The starting design is a 63-residue minibinder, two helices joined by a loop, set against a CBS domain-containing protein from a Candidatus Woesearchaeota archaeon.

Target sequence: MPFNDRMHVWPASGVPRMKTGISVSEAMTKHPITVPPGTNLQTCAQVMLDHHVGSLLVKDGPGVVGIITEQDIVRKAVIKDMVASKTDVDDIMAMDLKVVSPKQDVADAIKLMRDQNIRHLPVVDERGQFTGLITAKDILRIQPELFKLLAEKIEKRK

Starting design: MSEEEKALNEKYKKQARNIKQLIKELVEDQAEGDGRDALSQEEVESILSSAQKNFDKVMAKLQ

This is the structural model for those sequences.
Amino acid sequence: MPFNDRMHVWPASGVPRMKTGISVSEAMTKHPITVPPGTNLQTCAQVMLDHHVGSLLVKDGPGVVGIITEQDIVRKAVIKDMVASKTDVDDIMAMDLKVVSPKQDVADAIKLMRDQNIRHLPVVDERGQFTGLITAKDILRIQPELFKLLAEKIEKRK
Amino acid sequence: MSEEEKALNEKYKKQARNIKQLIKELVEDQAEGDGRDALSQEEVESILSSAQKNFDKVMAKLQ
Repeated sequence: MPFNDRMHVWPASGVPRMKTGISVSEAMTKHPITVPPGTNLQTCAQVMLDHHVGSLLVKDGPGVVGIITEQDIVRKAVIKDMVASKTDVDDIMAMDLKVVSPKQDVADAIKLMRDQNIRHLPVVDERGQFTGLITAKDILRIQPELFKLLAEKIEKRK
Repeated sequence: MSEEEKALNEKYKKQARNIKQLIKELVEDQAEGDGRDALSQEEVESILSSAQKNFDKVMAKLQ
């Protein structure tokens, strides 16, 4: 049965959930780079360059309203010959965001990324507040830290 | 070693195996991707080798 015919909810029974013992809050970037709505693409690209990031969250007050990547700028604006200084991030950003809770296991975040074919997940707490960003690339870059976090828990078992 | 200690060690062994498996799956997804974020074969090998090394270190602590 094709995956896109199903709701995103993992079965509560019948399929064991993989656990790492590492929470999303332990692995996430707590201060991801953001821009406000109305920021033009030239500024977005400059911010990406200055901070060495491939993506930005678009934050309106306490809420995250979108995400834009370098790939989005190329594929959605440059190909269409749009003028970067006159094009707002709002015009090309992705707005249908999937999110995870800081209390979820990192395995849940990875599975959501794989199931939805997405690479960036804003982290939103139970009050609806944006608390961080977890990404596929960052997980791979910090994979030694995931093992280190587990090792620290092992040392504390005594 | 108490039964409680044995059970806790088995839990951590499983968690370490799960981390390693998830890294393998995520690396495979990123190697098959297109665009700027695709991993080269060298990057894939480096990440998997590092993960194996770190996994072995964790497992050694559980001996």

The first helix makes most of the contacts. Binder Ile19, Leu22, Ile23 and Leu26 cover a hydrophobic surface that includes target Ile110, Leu140 and Phe147, while binder Glu25 and Asp29 form salt bridges with target Arg114. The second helix lies against target Phe147 and Ile154.

Every structure and every effect on binding described here is computed, not measured. Mutations refer to the binder and are made on the template, the best design so far.

## Mutant 1

With p.Ile23Glu + p.Glu25Asn + p.Ser50Asn + p.Asn54Ser, predicted binding is greatly reduced. No reliable pose emerges, so we can only infer why: a charge replaces the isoleucine beside target Leu140, and the acid paired with target Arg114 disappears.

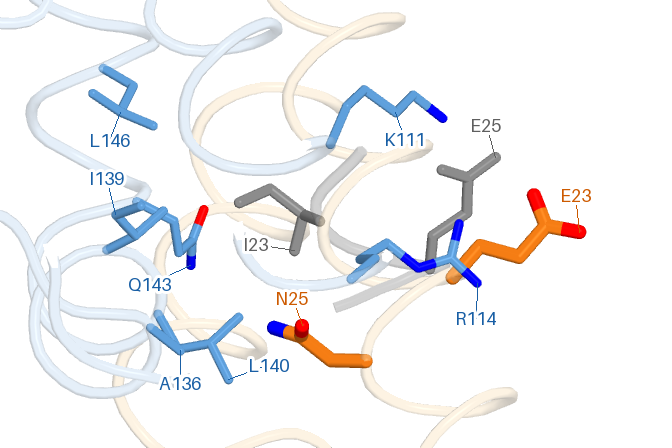
Here p.Ile23Glu + p.Glu25Asn is overlaid on the earlier pose near target Arg114, Leu140 and Gln143, with old side chains gray, new ones orange and target residues blue. Each close-up shows one of several predicted models, with close polar atoms joined by dashes; some don't hold up in repeat predictions, and the text doesn't count them.

## Mutant 2

The combination p.Tyr12Lys + p.Ile23Asn + p.Gly33Arg + p.Ile47Trp is predicted to bind far worse, and again cannot be placed reliably. Binder position 23 turns polar once more, and a lysine replaces the ring beside target Lys153 and Arg157, where it may be repelled.

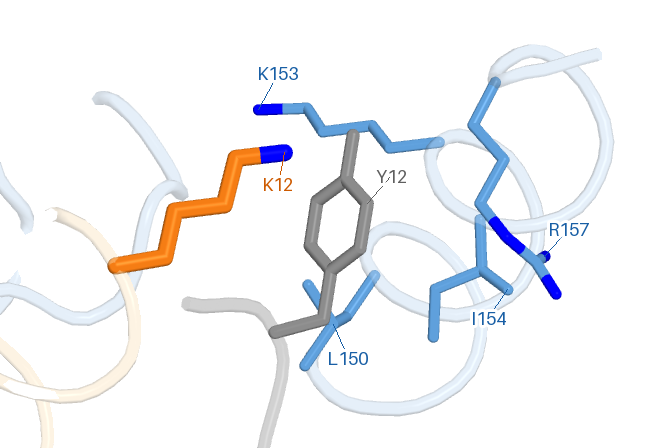
p.Tyr12Lys is overlaid on the earlier pose beside target Leu150, Lys153, Ile154 and Arg157.

## Mutant 3

For p.Ile23Val + p.Asp29Ser + p.Gly33Asp, predicted affinity is lower. The shorter valine keeps target Gln143 but loses Leu140, and serine cannot sustain the salt bridge to target Arg114. Either loss could contribute.

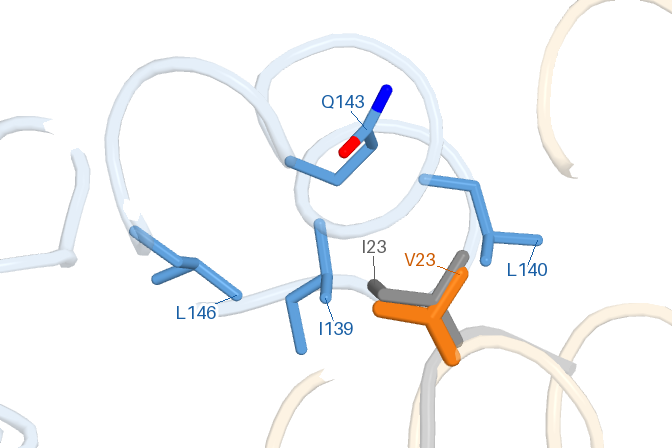
p.Ile23Val is shown with target Ile139, Leu140, Gln143 and Leu146.

## Mutant 4

After p.Gln15Glu + p.Asn18Glu + p.Glu25Asp, predicted binding is essentially unchanged. Binder Glu15 gains a salt bridge to target Lys153, and binder Asp25 keeps the one to target Arg114. Contacts with the target's Met18 to Gly21 stretch thin out, perhaps cancelling the gain. The template stays.

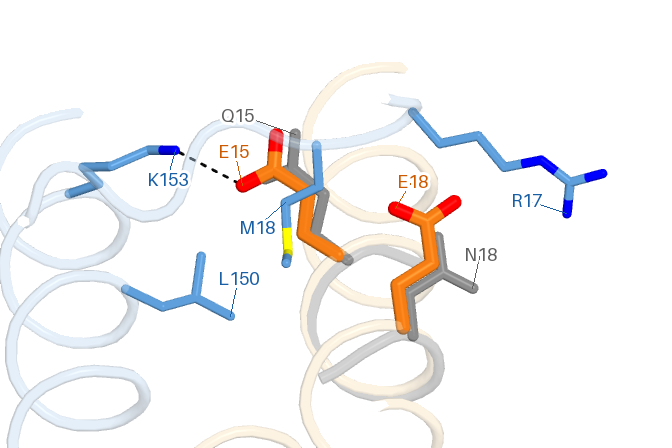
p.Gln15Glu + p.Asn18Glu appears near target Met18 and Lys153, with the old binder overlaid on the new pose.

## Mutant 5

The set p.Tyr12Ser + p.Ile19Leu + p.Ile23Gln + p.Glu25Gly is predicted to be very harmful, and its pose is uncertain. Binder position 23 is polar yet again, although glycine, which removes a salt bridge and tends to destabilize helices, is also a suspect.

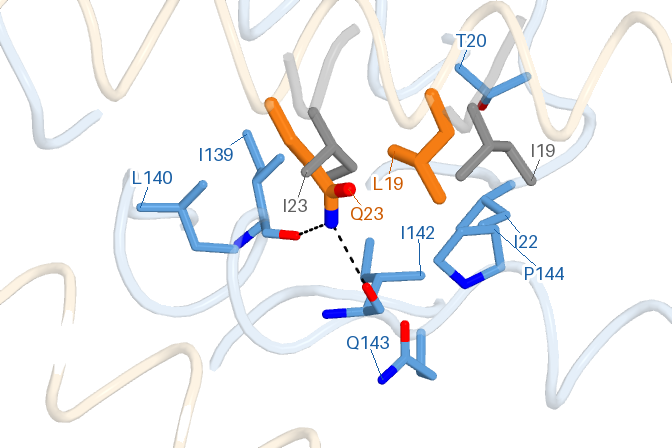
p.Ile19Leu + p.Ile23Gln is shown with target Thr20, Leu140 and Gln143.

## Mutant 6

Together, p.Leu8Tyr + p.Leu26Val + p.Ile47Met are predicted to be harmless, though no real help. Binder Val26 loses target Ile139 but still meets Ile110, Ala136 and Leu140, and binder Met47 reaches target Leu140. A smaller hydrophobic residue seems tolerable in this pocket. We keep the template.

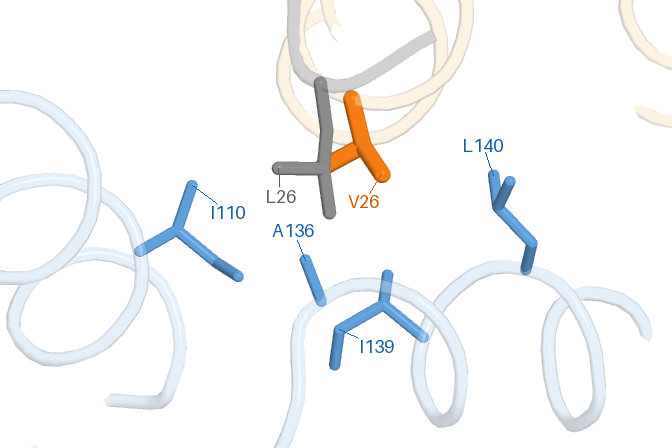
p.Leu26Val is shown among target Ile110, Ala136, Ile139 and Leu140.

## Mutant 7

With p.Asn18Glu + p.Leu22Met + p.Arg36Tyr + p.Leu62Val, predicted binding is improved, and this becomes the template. Binder Arg36 has no lasting contact, whereas tyrosine lies against target Leu49, His52 and Val53, and its backbone hydrogen-bonds to target Glu70 and Lys137. Binder Met22 and Val62 retain hydrophobic contacts. Anchoring the loop is a plausible explanation, although the tyrosine is not tested alone.

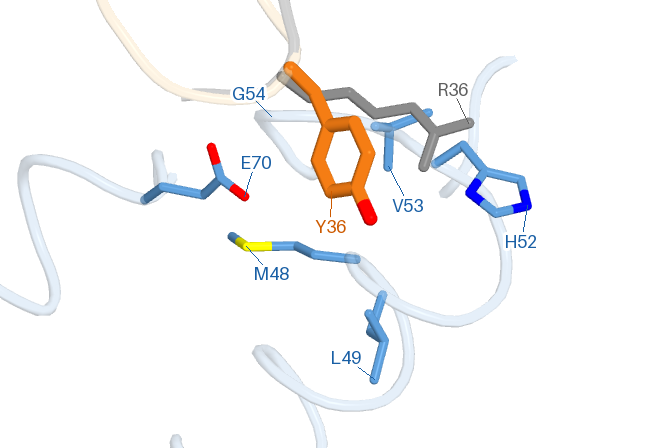
p.Arg36Tyr appears near target Leu49, His52, Val53 and Glu70, with the old binder overlaid on the new pose.

## Mutant 8

Adding p.Glu25Asp + p.Gly33Ala + p.Asp34Ser gives higher predicted affinity, and all three are carried forward. Binder Asp25 rests against target Arg114 while preserving the salt bridge, and the new methyl of binder Ala33 meets target Arg119. Serine removes a negative charge near target Glu70, which may help the loop settle: nearby backbone hydrogen bonds form to target Gln71 and Lys137.

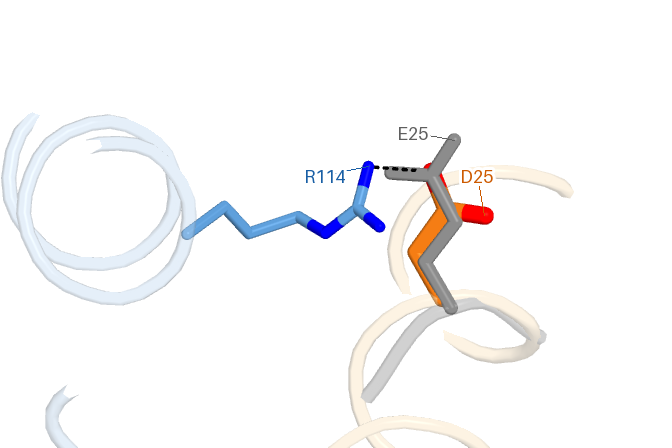
p.Glu25Asp is shown beside target Arg114.

## Mutant 9

The mutant p.Ile23Val + p.Ser34Asp + p.Tyr36Arg + p.Asp37Asn is predicted to bind worse. Binder Arg36 keeps the backbone hydrogen bonds but no longer packs against target Glu70, and binder Asn37 loses the hydrogen bond to target His120. An acid also returns near target Glu70. Valine still meets the target, so the loop may be the larger problem.

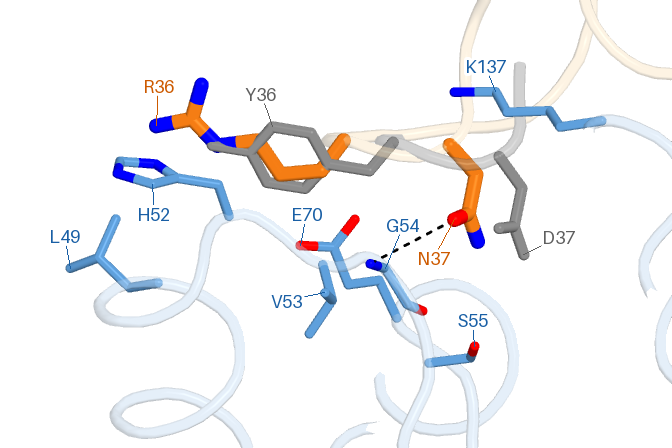
p.Tyr36Arg + p.Asp37Asn is shown with target His52, Val53, Gly54, Glu70 and Lys137.

## Mutant 10

Predicted affinity is much lower for p.Met22Trp + p.Ile23Asn + p.Val27Leu + p.Asp37Trp. Despite its size, binder Trp22 keeps only target Ile110, losing Met18 and Ala107. Binder Asn23 loses target Phe147, and binder Trp37 gives up the bond to target His120. More bulk apparently does not mean a better fit.

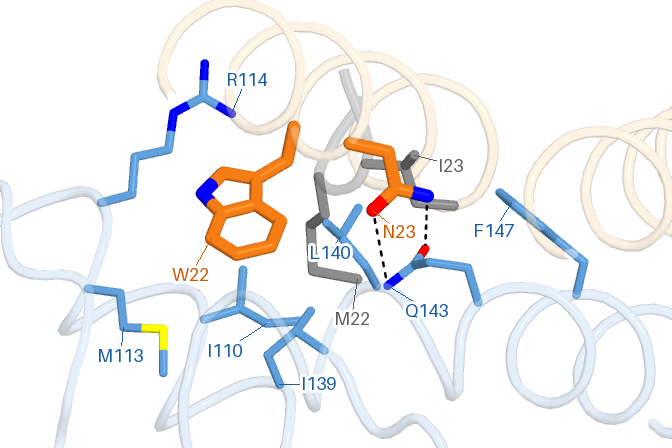
p.Met22Trp + p.Ile23Asn is shown near target Ile110, Gln143 and Phe147.

## Mutant 11

The trio p.Ala16Ser + p.Glu18Gln + p.Phe55Ala is predicted to be harmful. Each position keeps its partners, so the contacts explain little. Alanine does offer target Phe147 less surface than a ring, and might also weaken packing between the binder's helices.

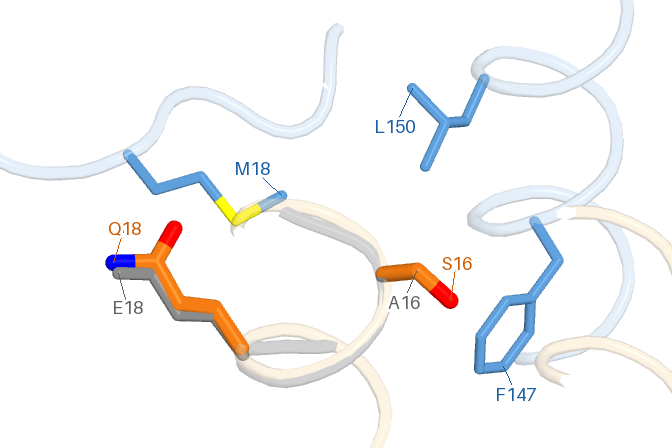
p.Ala16Ser + p.Glu18Gln is shown with target Met18, Phe147 and Leu150.

## Mutant 12

With p.Asn9Tyr + p.Asp29Asn + p.Ser50Ala + p.Lys61Asp, predicted binding is reduced. Hydrogen bonds to target Arg157 and Gln143 go, as do salt bridges to target Arg114 and Glu155. Binder Asn29 finds the backbone of target Met113 and Ile118, and binder Asp61 pairs with target Lys158, but these replacements seem insufficient.

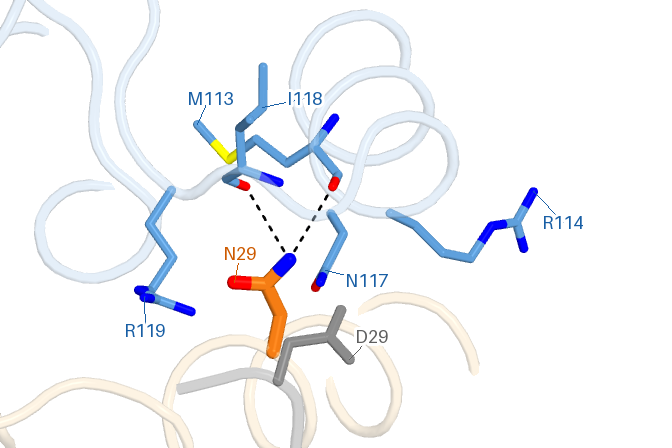
p.Asp29Asn is shown among target Met113, Arg114, Ile118 and Arg119.

## Mutant 13

Next, p.Gln15His + p.Leu26Gln + p.Ser34Phe is predicted to bind far worse. The pose shifts, and binder Gln26 only grazes the pocket where leucine contacts target Ile110, Ile139 and Leu140. A polar amide probably suits those hydrocarbon walls poorly. Binder His15 also loses target Leu150.

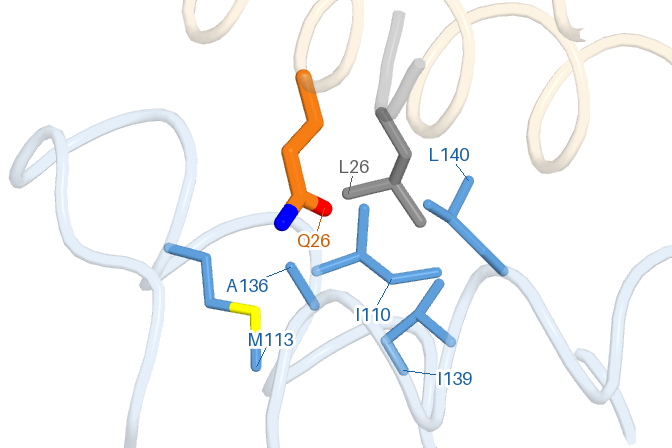
p.Leu26Gln is shown with target Ile110, Met113, Ala136, Ile139 and Leu140.

## Mutant 14

For p.Asn9Glu + p.Tyr12Gln + p.Gln30Glu + p.Phe55Leu, predicted affinity is sharply lower. Binder Glu9 loses target Arg157, binder Gln12 keeps only target Ile154, and binder Leu55 scarcely reaches target Phe147. A new salt bridge from binder Glu30 to target Arg119 does not appear to compensate.

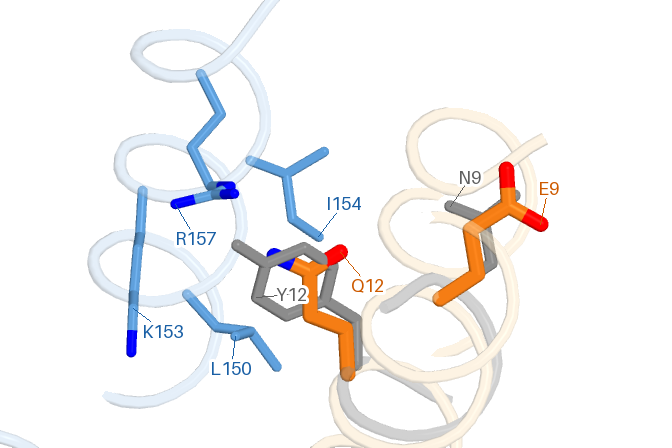
p.Tyr12Gln + p.Asn9Glu is shown near target Leu150, Lys153, Ile154 and Arg157.

## Mutant 15

The loop mutations p.Gly35Ala + p.Tyr36Glu + p.Leu39Val are predicted to be very harmful. Binder Glu36 brings a negative charge against target Glu70 and loses its backbone hydrogen bond there. Repulsion is one likely cause; replacing the flexible glycine could also strain the loop.

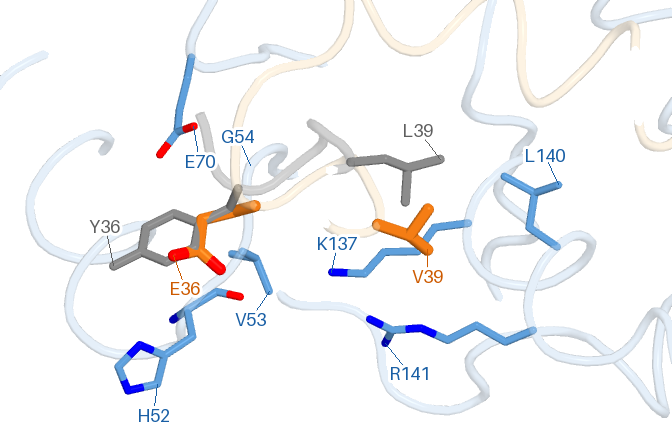
p.Tyr36Glu + p.Leu39Val is shown with target His52, Val53, Glu70 and Lys137.

## Mutant 16

The set p.Glu5Gln + p.Tyr12Ser + p.Ile23Val + p.Asp29Met is predicted to be helpful and becomes the template. Binder Met29 trades a salt bridge for packing along target Met113, Arg114 and Arg119, whose long side chains offer nonpolar surface. Binder Ser12 covers less than tyrosine but hydrogen-bonds to target Arg157. Binder Val23 keeps target Gln143, and binder Gln5 makes no lasting contact.

Notice that the serine and valine both appear in earlier mutants predicted to bind worse. A group's outcome is no verdict on each member.

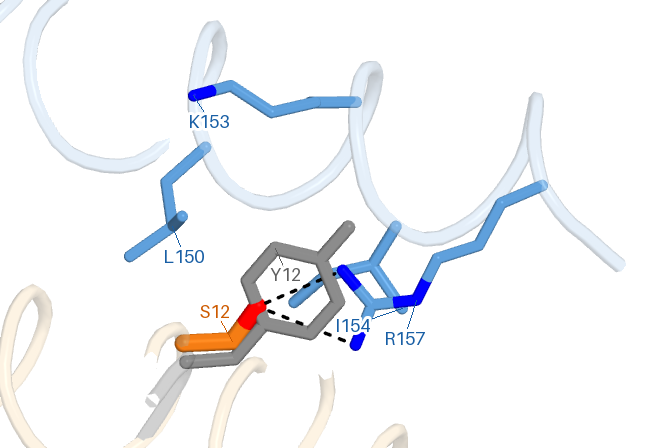
p.Tyr12Ser is shown beside target Leu150, Lys153, Ile154 and Arg157.

## Mutant 17

With p.Leu8Ala + p.Glu32Gln + p.Tyr36Met, predicted binding is about unchanged, and the template stands. Binder Met36 loses target Leu49 but retains His52, Val53 and both backbone hydrogen bonds, suggesting that a ring is not essential. Binder Ala8 and Gln32 still reach target Arg157 and Gln71, respectively.

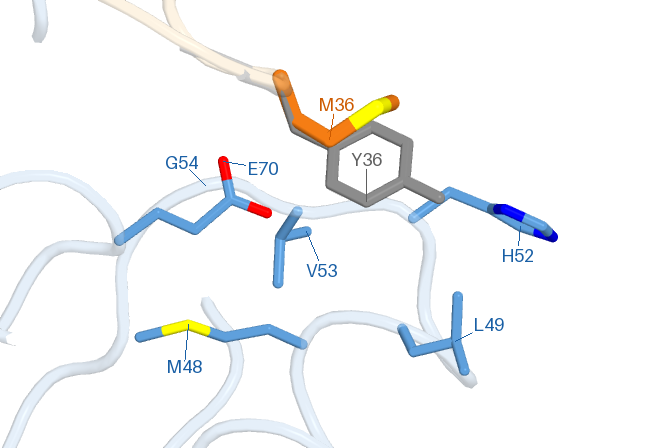
p.Tyr36Met is shown with target Leu49, His52, Val53 and Glu70.

## Mutant 18

Predicted binding is greatly reduced by p.Ile19Leu + p.Met22Leu + p.Leu26Tyr + p.Ser50Asn. Both new leucines lose target Met18, and binder Asn50 loses the hydrogen bond to target Gln143. Binder Tyr26 actually adds contacts, including a hydrogen bond to the backbone of target Ile110, but its bulk may displace its neighbors.

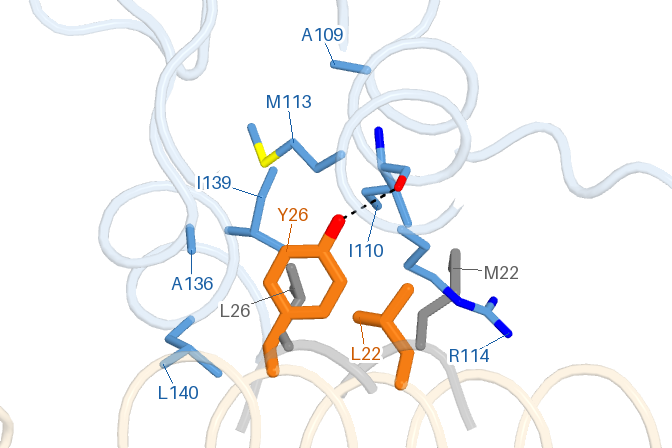
p.Leu26Tyr + p.Met22Leu is shown among target Ile110, Met113, Ile139 and Leu140.

## Mutant 19

The mutant p.Glu18Phe + p.Leu26Gln + p.Lys61Asp is predicted to bind worse. Binder Phe18 still meets target Met18, but binder Gln26 loses target Ile110, again suggesting a poor match to the pocket. Binder Asp61 gives up the salt bridge to target Glu155.

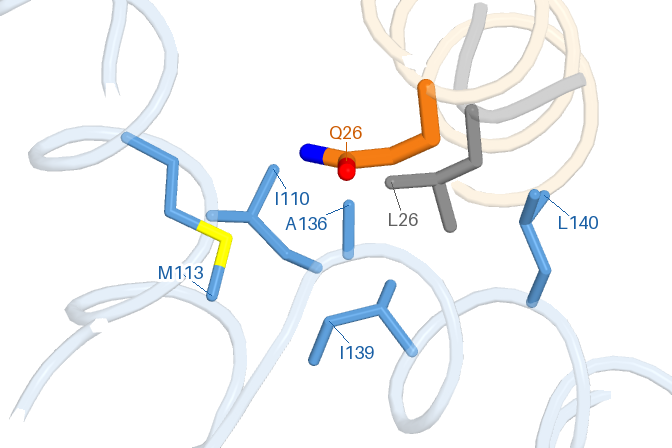
p.Leu26Gln is shown beside target Ile110, Ala136, Ile139 and Leu140.

## What the predictions favor

The best design overall is mutant 16, which also carries the mutations of mutants 7 and 8. It is predicted to bind far better than the start.

Final design: MSEEQKALNEKSKKQAREIKQMVKDLVEMQAEASGYDALSQEEVESILSSAQKNFDKVMAKVQ

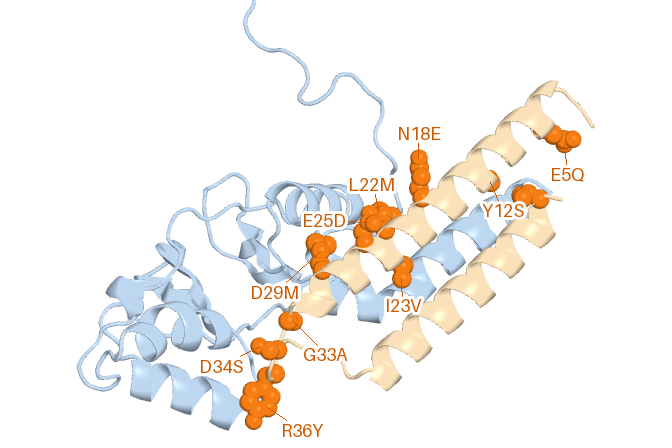
The final complex has the target in pale blue, the binder in pale orange and side chains that differ from the start as orange spheres.

Since mutations always come in groups, each preference is an inference. At the center, the predictions favor medium-sized hydrophobic residues at binder positions 19, 22, 23 and 26, covering target Met18, Ile110, Leu140 and Phe147, with binder Phe55 alongside. They favor an acid at binder position 25 for target Arg114, with methionine nearby at 29.

In the binder's loop, they favor tyrosine or methionine at 36 against target His52 and Val53, small neutral residues at 33 and 34, and Asp37 for target His120. At the edges, they favor keeping binder Asn9, Ser50 and Lys61 paired with target Arg157, Gln143 and Glu155, respectively.

They argue against polar side chains at binder positions 23 and 26, large rings at 22 and 26, and negative charge at 34 or 36, next to the target's Glu70.